User: The target is a low molecular weight protein arginine phosphatase from Bacillaceae: MARILFVCTGNTCRSPMAEAILKSKEIPGVEVKSAGVYAPNGAEASLNAKIVLEENNISHDHRSSTLTKEQIEWATLVLTMTQSHKQLILSQYPQAADKTFTLKEFAEVKENLDVADPFGGNEQIYREAFQEIQESIERILDKIR

The starting design is a 66-residue minibinder: SEELEERLERLEEQSRMARNEMRRMLREAREAGNEELVRRIREVFREMLRYFREEEREIRELIAEQ

Computed backbone of the complex, before any changes:
């Protein structure tokens, strides 16, 4: 049983797309949540994130949540959008070191281990982030089943 | 509405708390001489500020539409 927590900063752009993508695969025994390291609570996903998810026929129903110790403890795997998120989490939760990776690191991507923040960008910038996240998730499916 | 005003108050309090926590983390990283961690915290701090400002702007626009 895998409990996956995706983490970015604000939990309105990158990690909600990651959560929605993985949930859409409906994998038995896999639970998915997302949070931001410091996020406004209760915000909707950004308009462009919702647009891109809808273009890909992925349902979404998201309210942002700031990261808590309880979420870290709930997770069997913590997947961050960037190395900065990873290092910040490990500075505050060193006990999570063995289960915390960037998404792209866990996907065994060789270079550029960060998913850039699309915040303030147009739909195309969000599509690029979505594609990068989706490709990384496809690469990890065998590791979390 | 009263509900929107309460949302804005909660957001402002959350933002204040988040900024205080980020400043604490920066102080601790500097005291430890961990320049890499200082850089990483600053990156996340910059992102955090943008997200809180955007949410504040959105709530204020909703208030103004009433």

Where do they meet?

Model: Binder helices 1 and 2 cover target loops carrying Thr9, Tyr38, Pro40, Asp117 and Phe119, plus a helical patch from Gln83 to Gln92. All structures and binding effects here are predicted, not measured. Each mutant is compared with the incumbent, the best design so far.

User: What happens with binder Leu11 to Phe, Glu21 to Ala and Glu47 to Ile?

Model: Predicted affinity decreases sharply, and no reliable pose emerges. In helix 1, Leu11 originally touches target Pro40, and Glu21 target Tyr38. Glu47, in helix 2, hydrogen-bonds to target Thr9 and pairs with target Arg14. Isoleucine can do neither, though the three mutations cannot be separated.

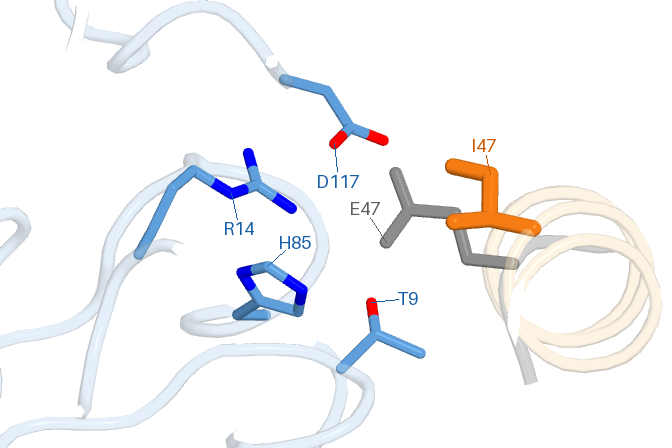
Glu47 to Ile near target Thr9, Arg14 and Asp117, with the old side chain gray, the new one orange and target residues blue. Throughout, dashed lines are the polar contacts of just the one model drawn; the text goes by what most predictions agree on, which may be fewer bonds.

User: And Glu21 to Met?

Model: Predicted affinity decreases. Methionine lies against target Tyr38 as glutamate does, so the contacts leave the decline unexplained.

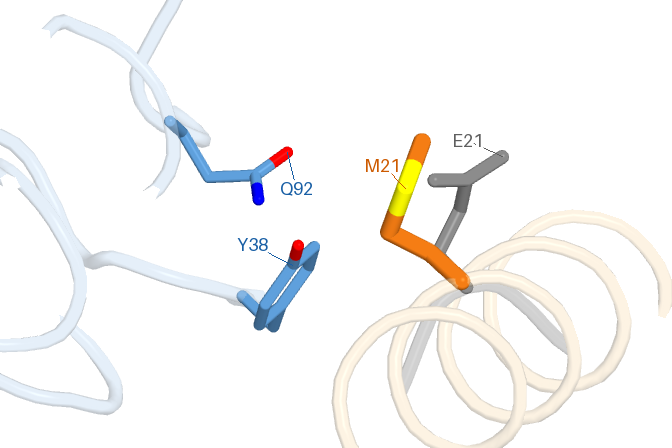
Glu21 to Met with target Tyr38 and Gln92.

User: Arg24 to Leu, in helix 1?

Model: There is a large decrease in predicted affinity. Arginine hydrogen-bonds to target Gln92, while the shorter, nonpolar leucine finds no stable partner. Binder Met25 also leaves target Tyr38. Reach and polarity probably both matter here.

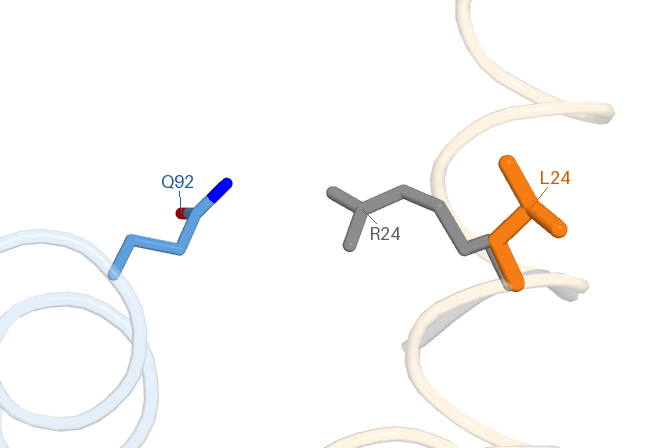
Arg24 to Leu with target Gln92.

User: What about Arg24 to His, Arg40 to His and Glu47 to Gln?

Model: Together they decrease predicted affinity. His24 loses target Gln92. In helix 2, His40 keeps arginine's hydrogen bond to target Ser84 but not the one to Gln83. Neutral Gln47 still bonds to target Thr9 but gives up the Arg14 salt bridge. Any of these losses may contribute.

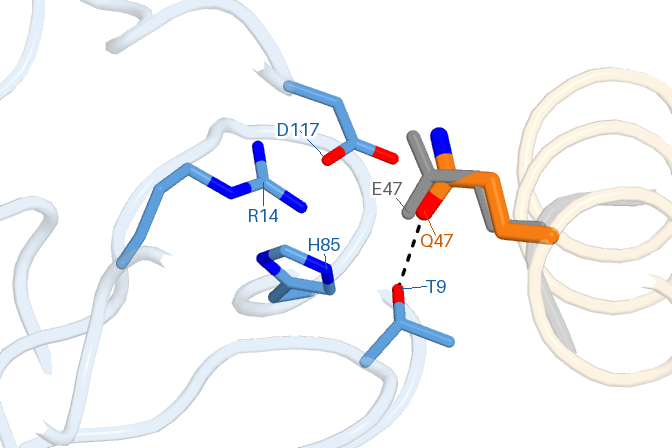
Glu47 to Gln with target Thr9, Arg14 and Asp117.

User: Met22 to Pro?

Model: Predicted affinity decreases steeply. Methionine touches target Tyr38 and Leu88, proline only Tyr38. Lacking a backbone NH, proline probably also distorts helix 1, where binder Ala18 and Arg24 lose their contacts.

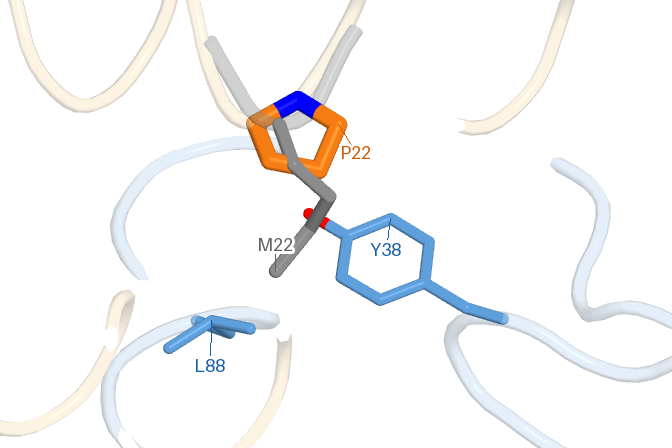
Met22 to Pro with target Tyr38 and Leu88.

User: How do Glu47 to Gln, Arg50 to Lys and Tyr51 to Ser fare in helix 2?

Model: Predicted affinity decreases greatly, with no dependable pose. In the incumbent, Arg50 forms a salt bridge with target Asp117, and Tyr51 hydrogen-bonds to it while nestling among target Thr9, Gly10, Cys13 and Phe119. Serine is probably too small for that space, but its effect is not isolated.

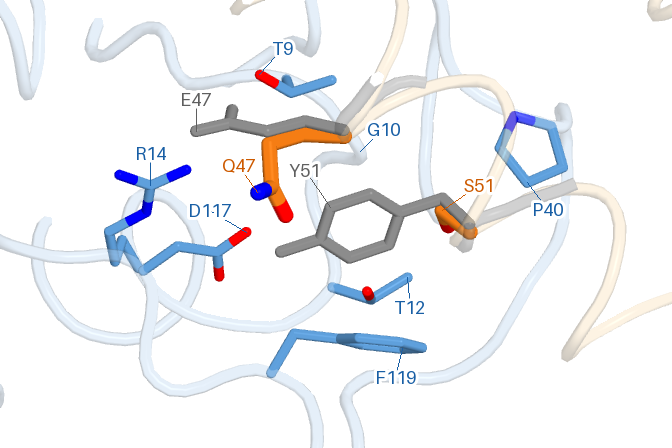
Tyr51 to Ser and Glu47 to Gln, overlaid on the earlier pose, with target Thr9, Arg14, Asp117 and Phe119.

User: Tyr51 to Trp?

Model: This decreases predicted affinity. Tryptophan keeps target Phe119 but trades the Asp117 hydrogen bond for one to Thr12. Binder Gln14 loses its bonds to the backbone of target Ala39 and Asn41, suggesting that the larger ring disturbs the fit.

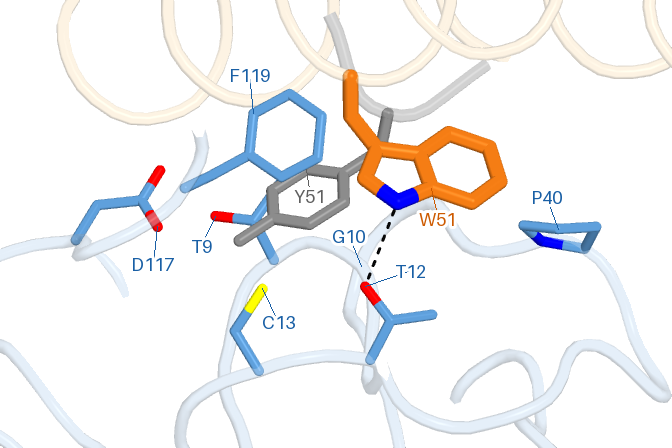
Tyr51 to Trp with target Thr12, Asp117 and Phe119.

User: Glu43 to Leu, Val44 to Thr and Glu47 to Trp, all in helix 2?

Model: Predicted affinity decreases substantially, and the binder docks differently. Positions 43 and 44 move from target Ser84 to Tyr38, and Trp47 touches target Thr9 without glutamate's polar bonds. No single mutation can be blamed.

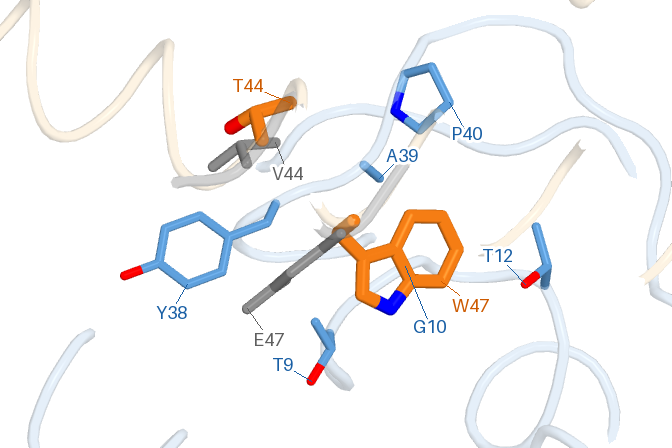
Glu47 to Trp and Val44 to Thr, with the old binder overlaid on the new pose, near target Thr9 and Tyr38.

User: Tyr51 to Arg?

Model: A large decrease in predicted affinity follows, without a trustworthy pose. Arginine could in principle pair with target Asp117, but a flexible, charged chain seems a poor substitute for the ring lying beside target Gly10 and Phe119.

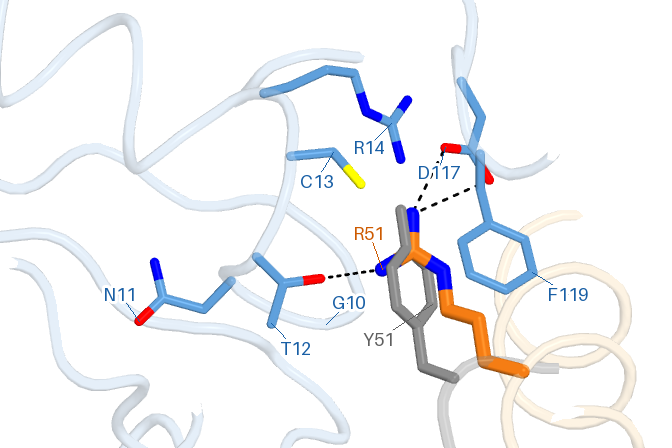
Tyr51 to Arg with target Gly10, Asp117 and Phe119.

User: Phe52 to Tyr, in helix 2?

Model: Predicted affinity increases, and this mutant becomes the incumbent. The ring stays against target Ala39 and Pro40, while the added hydroxyl hydrogen-bonds to the backbone of target Tyr38 and Ala39. Gaining polar bonds while keeping the ring's fit probably explains it.

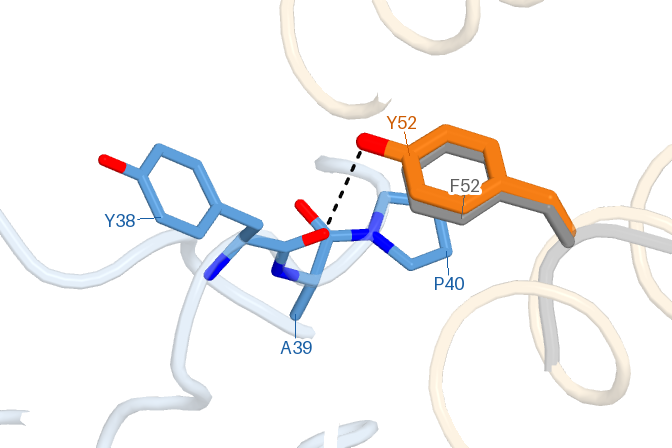
Phe52 to Tyr with target Tyr38, Ala39 and Pro40.

User: And Tyr51 to Arg on this background?

Model: Predicted affinity again decreases sharply, and the pose is uncertain. Tyr52 apparently cannot compensate for removing the neighbouring ring and its bond to target Asp117.

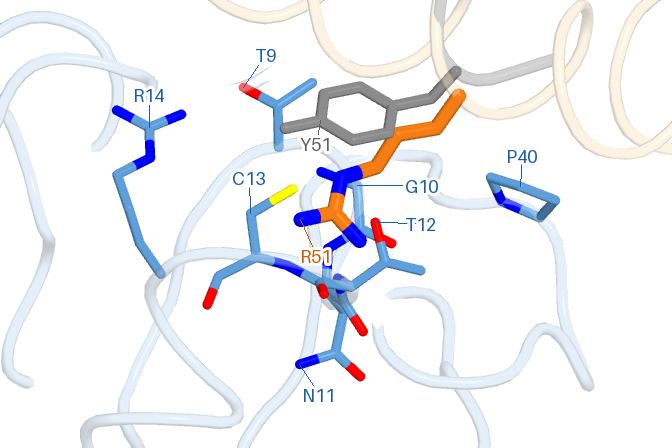
Tyr51 to Arg, overlaid on the earlier pose, with target Thr9, Gly10 and Arg14.

User: Tyr52 to Asn?

Model: The decrease in predicted affinity is large. Asparagine holds none of tyrosine's contacts with target Tyr38, Ala39 and Pro40, and binder Gln14 also loses its bonds to that loop. Polarity seems insufficient without the ring's reach.

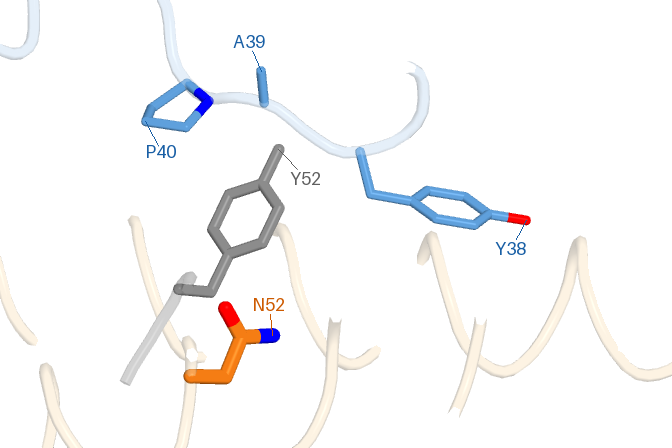
Tyr52 to Asn with target Tyr38, Ala39 and Pro40.

User: Ala18 to Trp, in helix 1?

Model: Predicted affinity decreases heavily. Tryptophan keeps alanine's contact with target Tyr38 and adds Thr66, but binder Gln14 loses target Pro40 and Asn41. The bulk may push the helix off this loop.

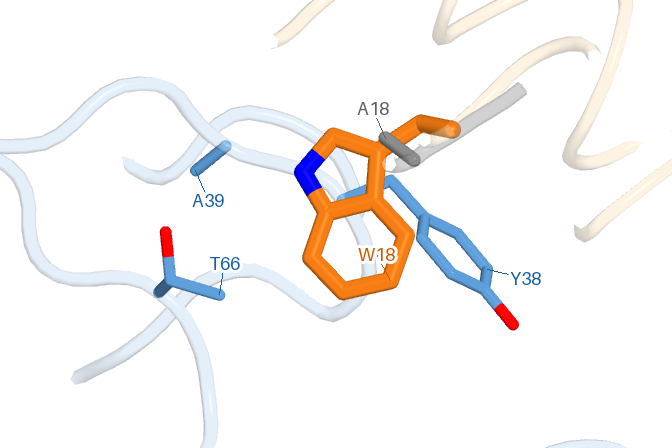
Ala18 to Trp with target Tyr38 and Thr66.

User: Glu55 to Asp, in helix 2?

Model: Predicted affinity decreases steeply. Glutamate rests on target Ala43, whereas aspartate, one carbon shorter, only grazes target Pro40. Binder Gln14 and Tyr52 each lose a bond to the target backbone, which may explain the size of the effect.

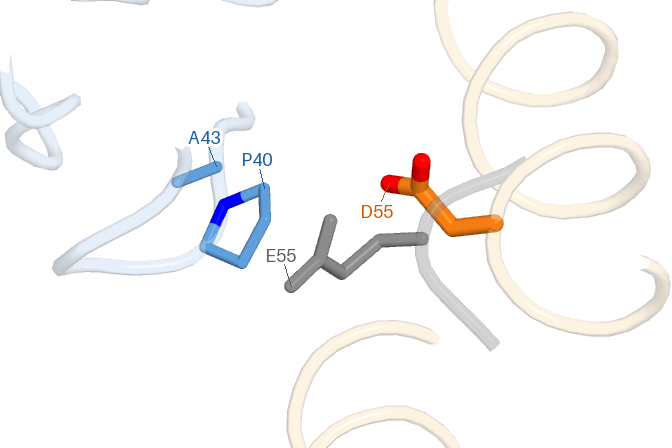
Glu55 to Asp with target Pro40 and Ala43.

User: Glu43 to Ala, Val44 to Thr and Tyr52 to Met?

Model: They decrease predicted affinity greatly, leaving no credible pose. Alanine cannot make Glu43's bond to target Ser84, threonine puts a hydroxyl where valine meets target Val37 and Leu88, and methionine lacks Tyr52's ring and hydroxyl. Their separate costs are unknown.

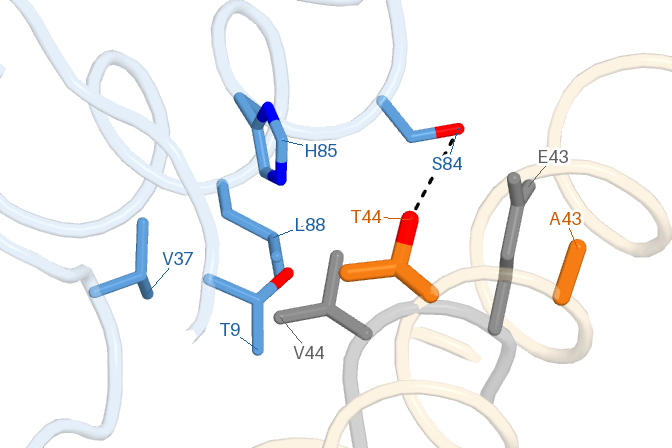
Val44 to Thr and Glu43 to Ala with target Val37, Ser84 and Leu88.

User: Glu43 to Phe?

Model: Predicted affinity is essentially unchanged, and the incumbent stays. Phenylalanine merely brushes target Ser84, so glutamate's hydrogen bond there looks dispensable. Binder Arg24 also loses its bond to target Gln92, so that bond alone may not explain the Leu24 result.

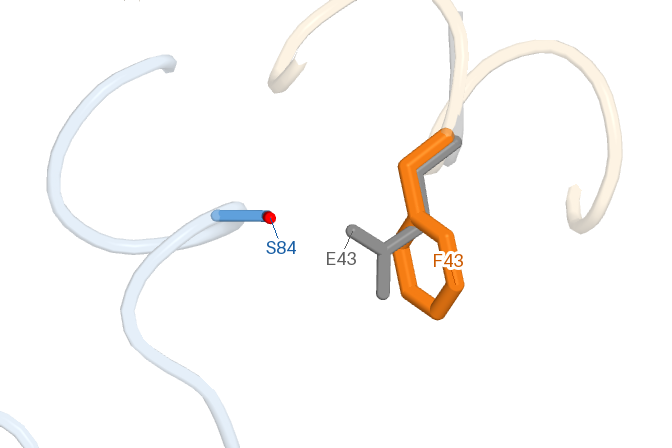
Glu43 to Phe with target Ser84.

User: Met25 to His in helix 1, with Glu36 to Arg and Met48 to Ala in helix 2?

Model: Predicted affinity increases, and all three enter the incumbent. Histidine keeps methionine's contacts with target Tyr38, Leu88 and Gln92, and its ring nitrogens add hydrogen bonds to Tyr38 and Gln92. Ala48, like methionine, touches target Tyr38, and position 36 has no lasting contact either way. Binder Glu28 gains a bond to target Gln92. His25 is a plausible contributor, but is not tested alone.

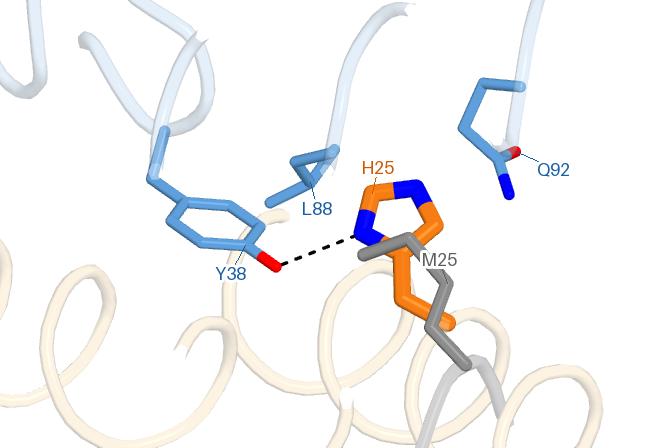
Met25 to His with target Tyr38, Leu88 and Gln92.

User: Glu21 to Ala, Glu28 to Met and Ala48 to Phe?

Model: Predicted affinity decreases. Ala21 and Phe48 both touch target Tyr38, but Met28, in helix 1, loses glutamate's bond to target Gln92. Binder Arg24 and Tyr52 lose their hydrogen bonds too. Crowding by phenylalanine is one possible cause.

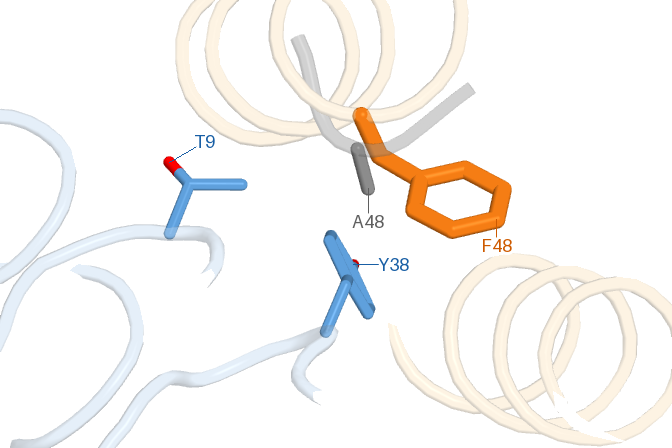
Ala48 to Phe with target Thr9 and Tyr38.

User: Arg24 to His, Tyr51 to Met and Tyr52 to Phe?

Model: The combination decreases predicted affinity. His24 only skims target Gln92, Met51 keeps target Gly10 and Phe119 but loses Asp117, and Phe52 keeps target Pro40 without bonding to the Tyr38 backbone. Each removes a hydrogen bond, so the cost may be shared.

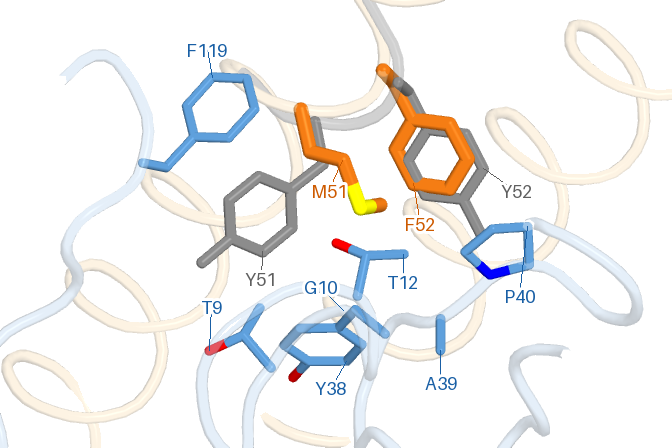
Tyr51 to Met and Tyr52 to Phe with target Gly10, Tyr38, Pro40 and Phe119.

User: Which design comes out best?

Model: The one carrying Met25 to His, Glu36 to Arg, Met48 to Ala and Phe52 to Tyr. Its predicted affinity is far above the start's, and its interface is modelled with confidence.

Its sequence is: SEELEERLERLEEQSRMARNEMRRHLREAREAGNERLVRRIREVFREALRYYREEEREIRELIAEQ

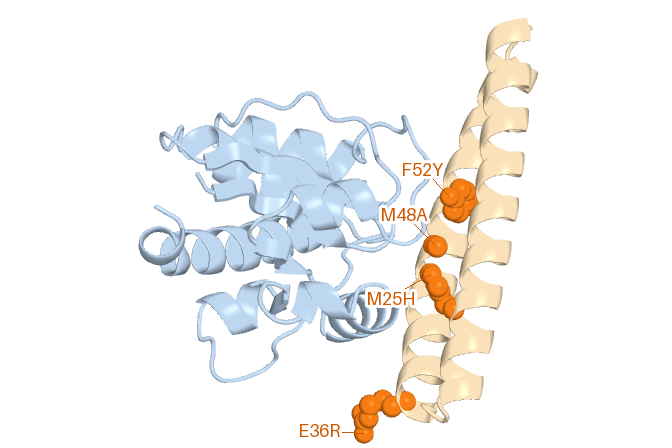
The final complex, with the target pale blue, the binder pale orange and side chains that differ from the start as orange spheres.

User: What does this target want from a binder?

Model: The predictions favor two adjacent tyrosines: binder Tyr51 between target Gly10 and Phe119, bonding to Asp117, and binder Tyr52 on target Pro40, bonding to the Tyr38 backbone. Around target Tyr38 they favor a small binder residue at 18, methionine at 22 and, on evidence from combined mutations, histidine at 25 and alanine at 48. Target Gln92 suits polar partners such as binder Arg24, His25 and Glu28. Binder Glu47 complements target Thr9 and Arg14, though it is never changed alone, while binder position 43 seems tolerant.

They disfavor replacing either tyrosine, adding bulk at 18, shortening Glu55, and placing methionine at 21, proline at 22 or leucine at 24.